The surface covered by this binder lay on a bacterial polyhydroxyalkanoic acid synthase. It combined a strand bearing a tryptophan, a hydrophobic stretch rich in leucine, and nearby helices carrying charged and polar side chains. The binder was a 75-residue miniprotein with three helices.

The target sequence: MPAPTPLETIEREVWTTPEEFRHGLELAFPGRVAEHDGVLRVDGGEVAMEIELRSMTPRTIALLNLPRLKVSIRMTAGTLEQRAAMLTRMDLAMHRGGG

The starting binder: MSEEEKRKKYQKEFKEYLELFIELIARLETGDASISVAAEVMKEMEEKIKKYAEYIDDEDKEEFKKQKELFKKIL

Predicted complex (target, then binder):
Amino acid sequence: MPAPTPLETIEREVWTTPEEFRHGLELAFPGRVAEHDGVLRVDGGEVAMEIELRSMTPRTIALLNLPRLKVSIRMTAGTLEQRAAMLTRMDLAMHRGGG
Amino acid sequence: MSEEEKRKKYQKEFKEYLELFIELIARLETGDASISVAAEVMKEMEEKIKKYAEYIDDEDKEEFKKQKELFKKIL
């Protein structure tokens, strides 16, 4: 029997607040984001992911206190092509709607 | 504080913000930062130029202009 394929986990450091990140995610996937027990689940149809957010120590320079998140993404469904497209869609929405 | 100390302080400080802003613009291109965070840094850098322009190297002011243009294209 073939060994189970491990689930792909992606770790990112994103300089934003949890509230801004959630907003960008909803813009990218309207009506497809649910949160249960601190885990954000995104249903892209044939592709899906689970996201955990952890606040990191902010980057401080003089009077600025810039927020940073550790974003852990677990791809739970979809082909490699579908997963890459989902991540690209999320990335584009984050930079467009992250204001 | 002497004029020489002011020049060292304000130029160093602006350079630190500039390096941060360059990193943030790069992160915006890959979705690893929000526009609001980058805008906050840019606003502070604009204020520093208003107050301390004479202490900041022309090369760094020019680089900031280039980075602002990149930011506008992202917006």
């Amino acid at each position: 029997m073939p060994a189970p394929t491990p689930l792909e986990t992606i770790e990112r450091e994103v300089w934003t607040t949890p509230e801004e990140f959630r907003h960008g995610l909803e813009l990218a996937f309207p009506g497809r984001v649910a949160e249960h027990d601190g885990v954000l689940r995104v249903d892209g149809g044939e592709v899906a992911m689970e996201i955990e957010l952890r606040s990191m120590t902010p980057r401080t320079i003089a009077l600025l206190n810039l927020p940073r998140l550790k974003v852990s993404i677990r791809m739970t469904a979809g082909t490699l092509e579908q997963r890459a497209a989902m991540l690209t869609r999320m990335d584009l929405a984050m930079h467009r709607g992250g204001g | 504080m002497s004029e020489e100390e002011k020049r060292k302080k304000y130029q160093k400080e602006f350079k630190e913000y500039l390096e941060l802003f360059i990193e943030l613009i790069a992160r915006l291109e890959t979705g690893d930062a929000s526009i609001s965070v980058a805008a906050e840094v840019m606003k502070e850098m604009e204020e520093k130029i208003k107050k301390y322009a004479e202490y900041i190297d022309d090369e760094d002011k020019e680089e900031f202009k280039k980075q602002k243009e990149l930011f506008k294209k992202i917006l």

Every structure and outcome here was computed, and none was confirmed by experiment. Each trial mutated the parent sequence, meaning the best binder up to that point.

## Trial 1: D32F/E44D

We began with the binder's loop residue D32, whose backbone hydrogen-bonded to that of the target's W15, and E44 in helix 2, which lay against the target's L64. The D32F/E44D variant's predicted affinity decreased sharply. It could not be placed reliably on the target, so neither mutation could be singled out.

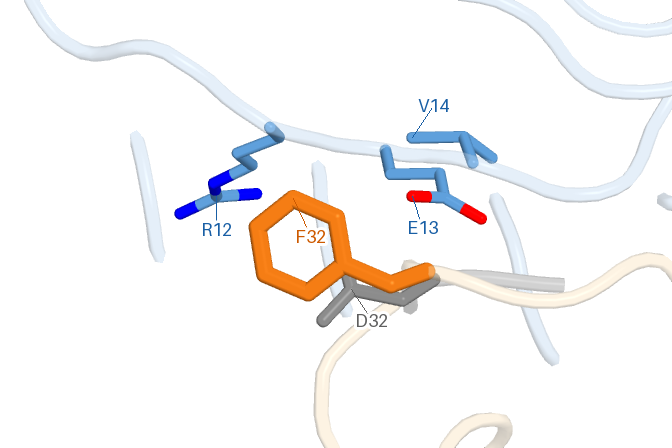
D32F laid onto the parent's pose near the target's R12, E13 and V14, with the old side chain gray, the new one orange and target residues blue. In every panel, a dashed line is a polar contact in that particular model; the text follows the consensus of the predictions, so the two can differ.

## Trial 2: D32R/M45L

D32R/M45L changed the same loop residue, along with M45 in helix 2, which had no lasting contact with the target. The variant was predicted to be neither stronger nor weaker, and the parent stayed. R32 kept the backbone bond and formed a salt bridge with the target's D91, but also pressed against the target's positively charged R12. Attraction and repulsion may have offset each other.

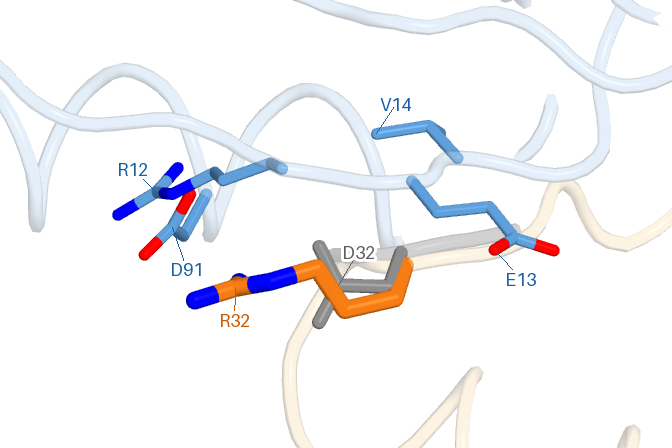
D32R beside the target's R12, E13, V14 and D91.

## Trial 3: E16R/I74L

In helix 1, E16 only grazed the target's I61, while I74 in helix 3 rested on the target's H95. Under E16R/I74L, computed affinity held steady, and the parent was retained. R16 remained peripheral and L74 let go of H95, suggesting that this contact contributed little.

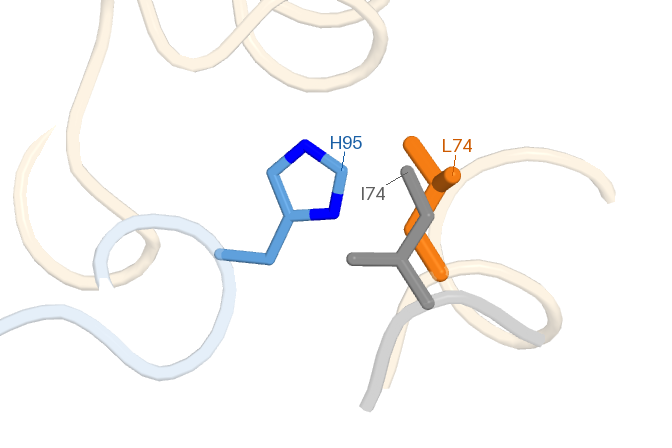
I74L near the target's H95.

## Trial 4: E23I/D32N

Both E23 in helix 1 and D32 met the target's W15, through side chain and backbone respectively. The E23I/D32N variant's modelled affinity fell steeply. With no dependable structure of the complex, the cause remained open.

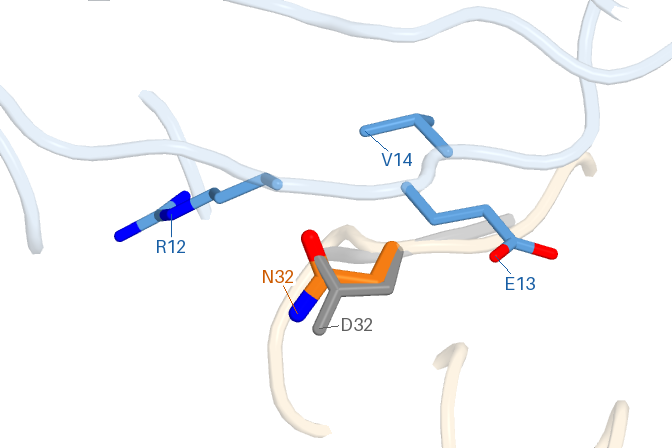
D32N laid onto the parent's pose near the target's R12, E13 and V14.

## Trial 5: R27L/D32R

R27 in helix 1 lay against the target's W15 and held the target's E13 through a salt bridge and a hydrogen bond to its backbone. R27L was combined with D32R in the loop, and the variant was the weaker predicted binder. R32 behaved as before, while L27 kept W15 but lost E13. A new salt bridge from the binder's E23 to the target's R59 did not compensate. Since D32R had been tolerated earlier, losing the hold on E13 was the likely cost.

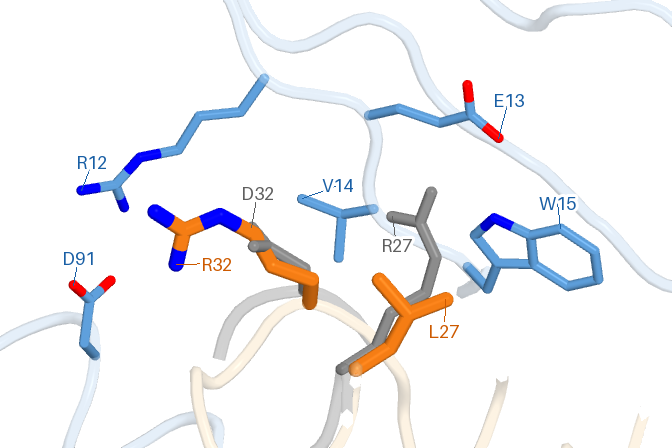
R27L/D32R with the target's R12, E13, V14, W15 and D91.

## Trial 6: D32R/M45V

Next we returned to D32, with its backbone bond to the target's W15, and to the noncontacting M45. Under D32R/M45V, predicted affinity went up, and this became the parent sequence. R32 again reached the target's D91 and R12, while V45 made no persistent contact. Only valine in place of leucine separated this from trial 2, so the contacts did not explain the gain. An effect on the binder's own packing was possible.

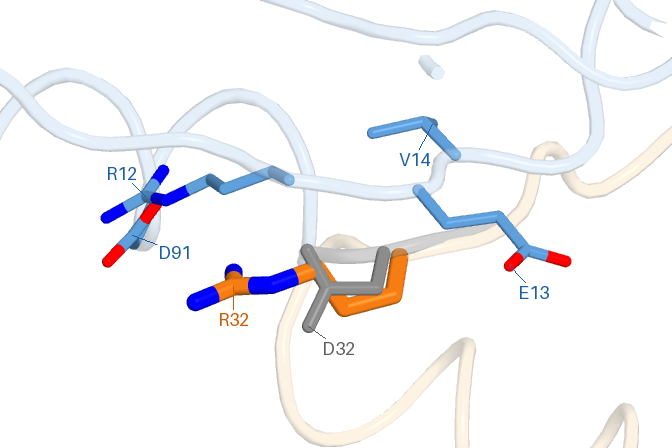
D32R among the target's R12, E13, V14 and D91.

## Trial 7: E23W/L28N

In helix 1 of this parent, E23 touched the target's W15, and the backbone of L28 hydrogen-bonded to the target's H95. The E23W/L28N variant's expected affinity dropped greatly, and no trustworthy binding arrangement emerged. Added bulk at 23 or a polar replacement for leucine could have disturbed the helix, but the two were not separable.

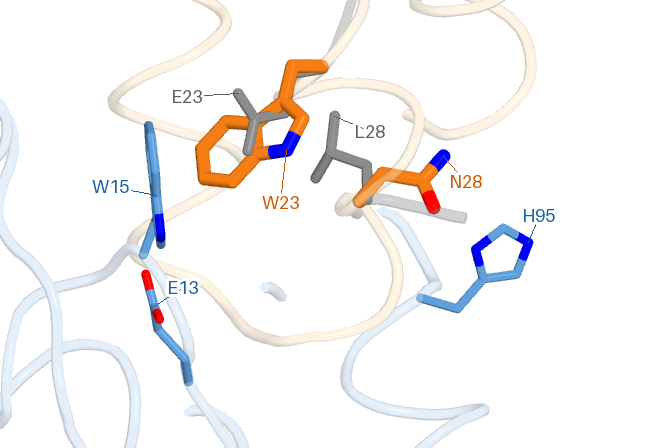
E23W/L28N laid onto the parent's pose near the target's E13, W15 and H95.

## Trial 8: E40A/E47R

Over in helix 2, E40 leaned on the target's L64, and E47 had no regular partner on the target. E40A/E47R was computed to bind about as well as the parent, which stayed in place. A40 only brushed L64, and R47 found no partner either. The long side chain at 40 therefore seemed dispensable.

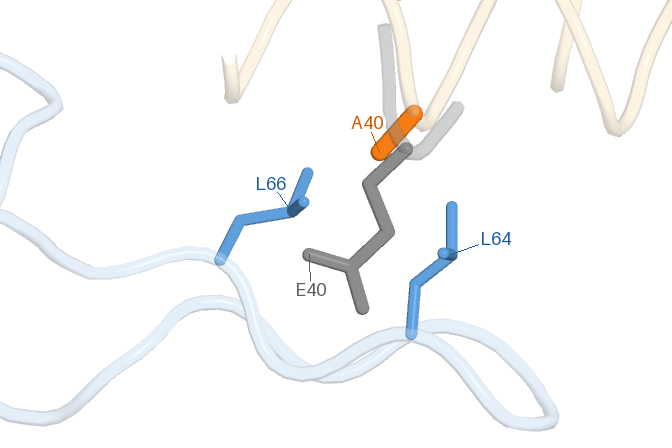
E40A near the target's L64 and L66.

## Trial 9: Y17V/E47R

Y17 in helix 1 hydrogen-bonded to the backbone of the target's I61 and lay against I61 and L64. Under Y17V, paired with E47R at that unengaged helix 2 position, modelled affinity went up, and both mutations were carried forward.

V17 kept only a glancing contact with L64, but R47 now lay along the target's L63, as the hydrocarbon stem of arginine can. The binder's V37 also met the target's W15 while E23 left it, though that swap had occurred in trial 8 without benefit. Removing the tyrosine may have let helix 2 settle differently, but Y17V was never tested alone.

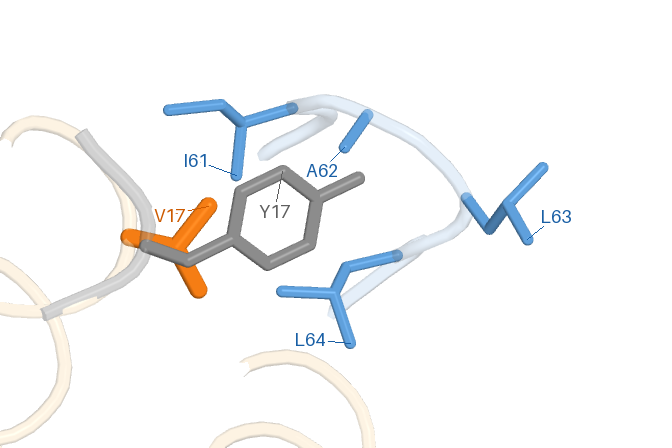
Y17V beside the target's I61, A62, L63 and L64.

## Trial 10: R32N/R47I

Here both introduced arginines were replaced: R32, which bridged to the target's D91, and R47, which touched the target's L63. The R32N/R47I variant's predicted affinity decreased. N32 preserved the backbone bond to the target's W15 but lost D91 and R12, and I47 did not engage L63. Both positions may have benefited from a long reach, though their shares were unclear.

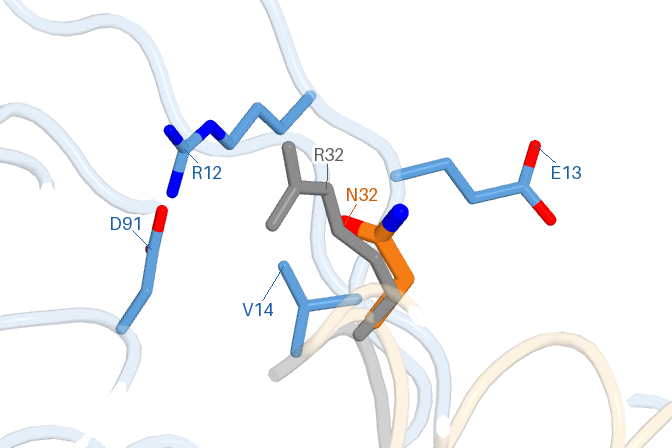
R32N near the target's R12, E13, V14 and D91.

## Trial 11: S36R/E40M

In helix 2, S36 hydrogen-bonded to the target's E20, and E40 now just skimmed the target's L64 and L66. S36R/E40M was expected to bind no more or less tightly, and it was not adopted. R36 formed a salt bridge with E20 and M40 settled against L66, but the binder's S34 lost its hydrogen bonds to the target's T16 and E20. The new contacts apparently just replaced the old.

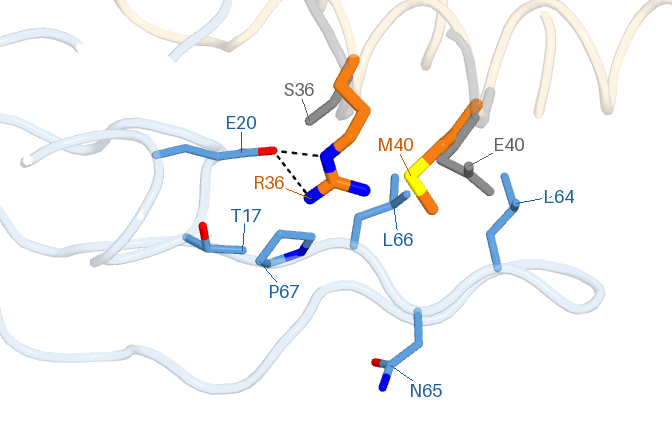
S36R/E40M with the target's T17, E20, L64, N65, L66 and P67.

## Trial 12: L28F/I35V

L28 met the target's H95 through its backbone, and I35 in helix 2 lightly touched the target's H95, R96 and G97. Under L28F/I35V, computed affinity was unchanged, as was the parent. F28 added side-chain contact with H95 and V35 met the target's G98, while the binder's L20 left the target's L66. This again looked like an even trade.

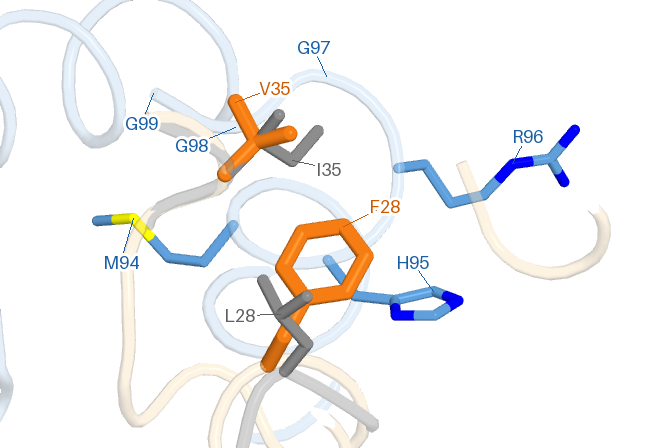
L28F/I35V beside the target's M94, H95, R96, G97, G98 and G99.

## Trial 13: E16F/L20A

The binder's L20, in helix 1, sat against the target's W15 and L66, whereas E16 was at the fringe by the target's I61. The E16F/L20A variant's modelled affinity declined. Both new residues touched I61, but A20 reached neither W15 nor L66. Alanine probably left that hydrophobic space underfilled.

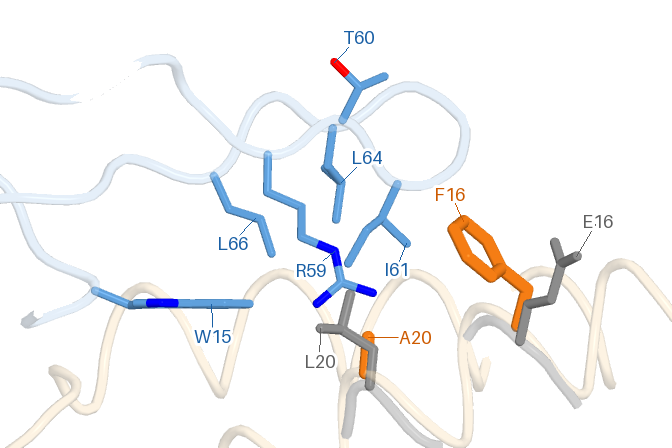
E16F/L20A with the target's W15, R59, T60, I61, L64 and L66.

## Trial 14: L20W/R27K

L20W/R27K altered two residues resting on the target's W15, with R27 also holding the target's E13. This was a much weaker binder in the prediction. W20 spread across the target's W15, R59, I61 and L66, but the binder's V37 lost W15, perhaps through crowding. K27 lost both bonds to E13 despite keeping its charge, suggesting that arginine's reach and hydrogen-bonding geometry mattered.

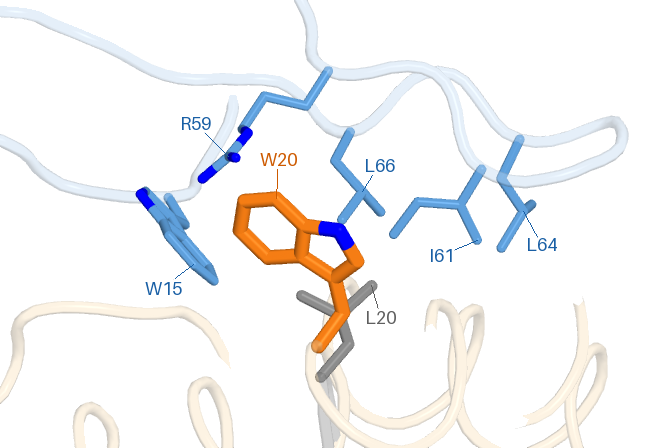
L20W among the target's W15, R59, I61, L64 and L66.

## Trial 15: R27P/E40Y

This trial changed R27, the partner of the target's E13 and W15, and E40, at the edge of the target's L64 and L66. Under R27P/E40Y, expected affinity went far down. Y40 made fuller contact with both leucines, but P27 lost E13 and scarcely reached W15. Proline lacks a backbone NH and may also have distorted helix 1.

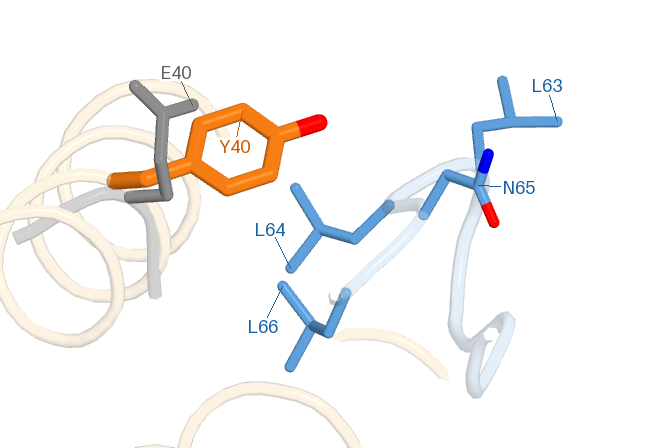
E40Y near the target's L63, L64, N65 and L66.

## Trial 16: R27V/L28F

R27, bound to the target's E13 and W15, was mutated together with L28, the backbone partner of the target's H95. The R27V/L28F variant's predicted affinity decreased. F28 again lay against H95, while V27 gave up E13 and most contact with W15. Because L28F had been tolerated in trial 12, R27V was the likelier cause.

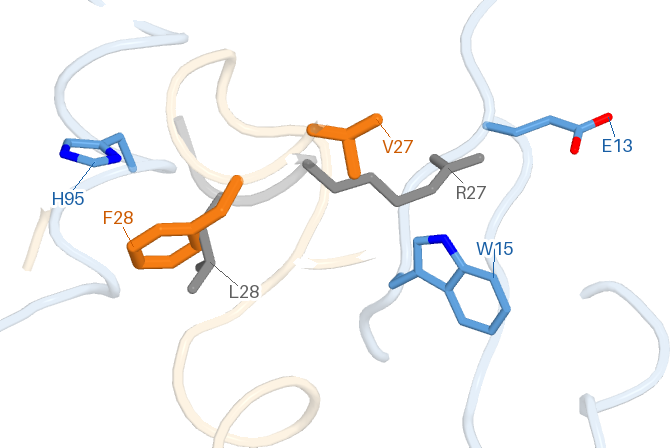
R27V/L28F with the target's E13, W15 and H95.

## Trial 17: G31D/I35E

The loop residue G31 lay loosely by the target's V14, D91, M94 and H95, and I35 also grazed H95. G31D/I35E was computed to be the weaker binder. D31 hydrogen-bonded to H95 but put negative charge against D91, and the binder's R32 lost its salt bridge there. E35 remained marginal. Repulsion was a plausible reason, as was losing glycine's flexibility.

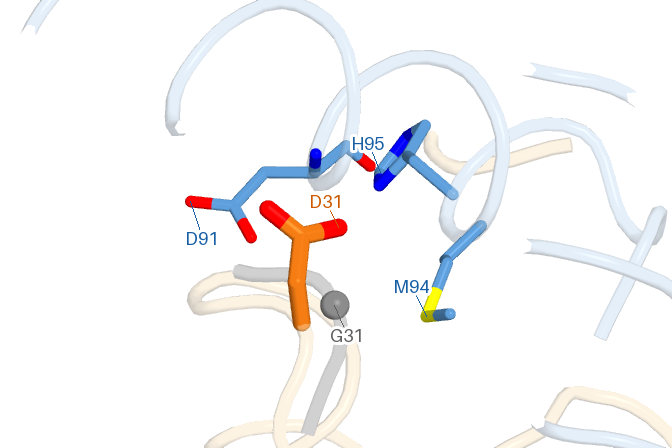
G31D beside the target's D91, M94 and H95.

## What the target wanted

The best design came from trial 9 and carried Y17V/D32R/M45V/E47R. It was predicted to bind more strongly than the starting binder, with a confidently modelled interface.

Its sequence: MSEEEKRKKYQKEFKEVLELFIELIARLETGRASISVAAEVMKEVERKIKKYAEYIDDEDKEEFKKQKELFKKIL

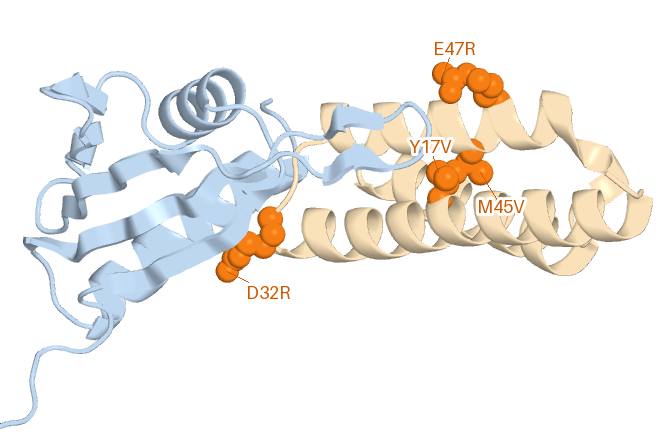
The final complex, with the target pale blue, the binder pale orange and side chains that differ from the start as orange spheres.

The predictions favored a binder organized around the target's W15. The binder's L20, L24 and V37 supplied medium-sized hydrophobic side chains there, and residues 32 and 34 paired with its backbone. Arginine at 27 was the clearest preference: every variant replacing it lost the target's E13 and was predicted to bind more weakly, though each carried a second mutation.

Along helix 2, V37, V41, E44 and R47 covered the target's hydrophobic stretch from A62 to P67, and the serines at 34 and 36 hydrogen-bonded to the target's E20. The favored combinations placed long arginines at 32 and 47, reaching the target's D91 and L63, and valines at 17 and 45, whose roles remained unexplained.

Extra contacts from positions 28 and 40 brought no net predicted gain in the pairs tried. With the same caution about paired mutations, the predictions argued against replacing R27, making position 20 very small or very large, putting isoleucine or tryptophan at 23, and placing an acid at 31 beside the target's D91.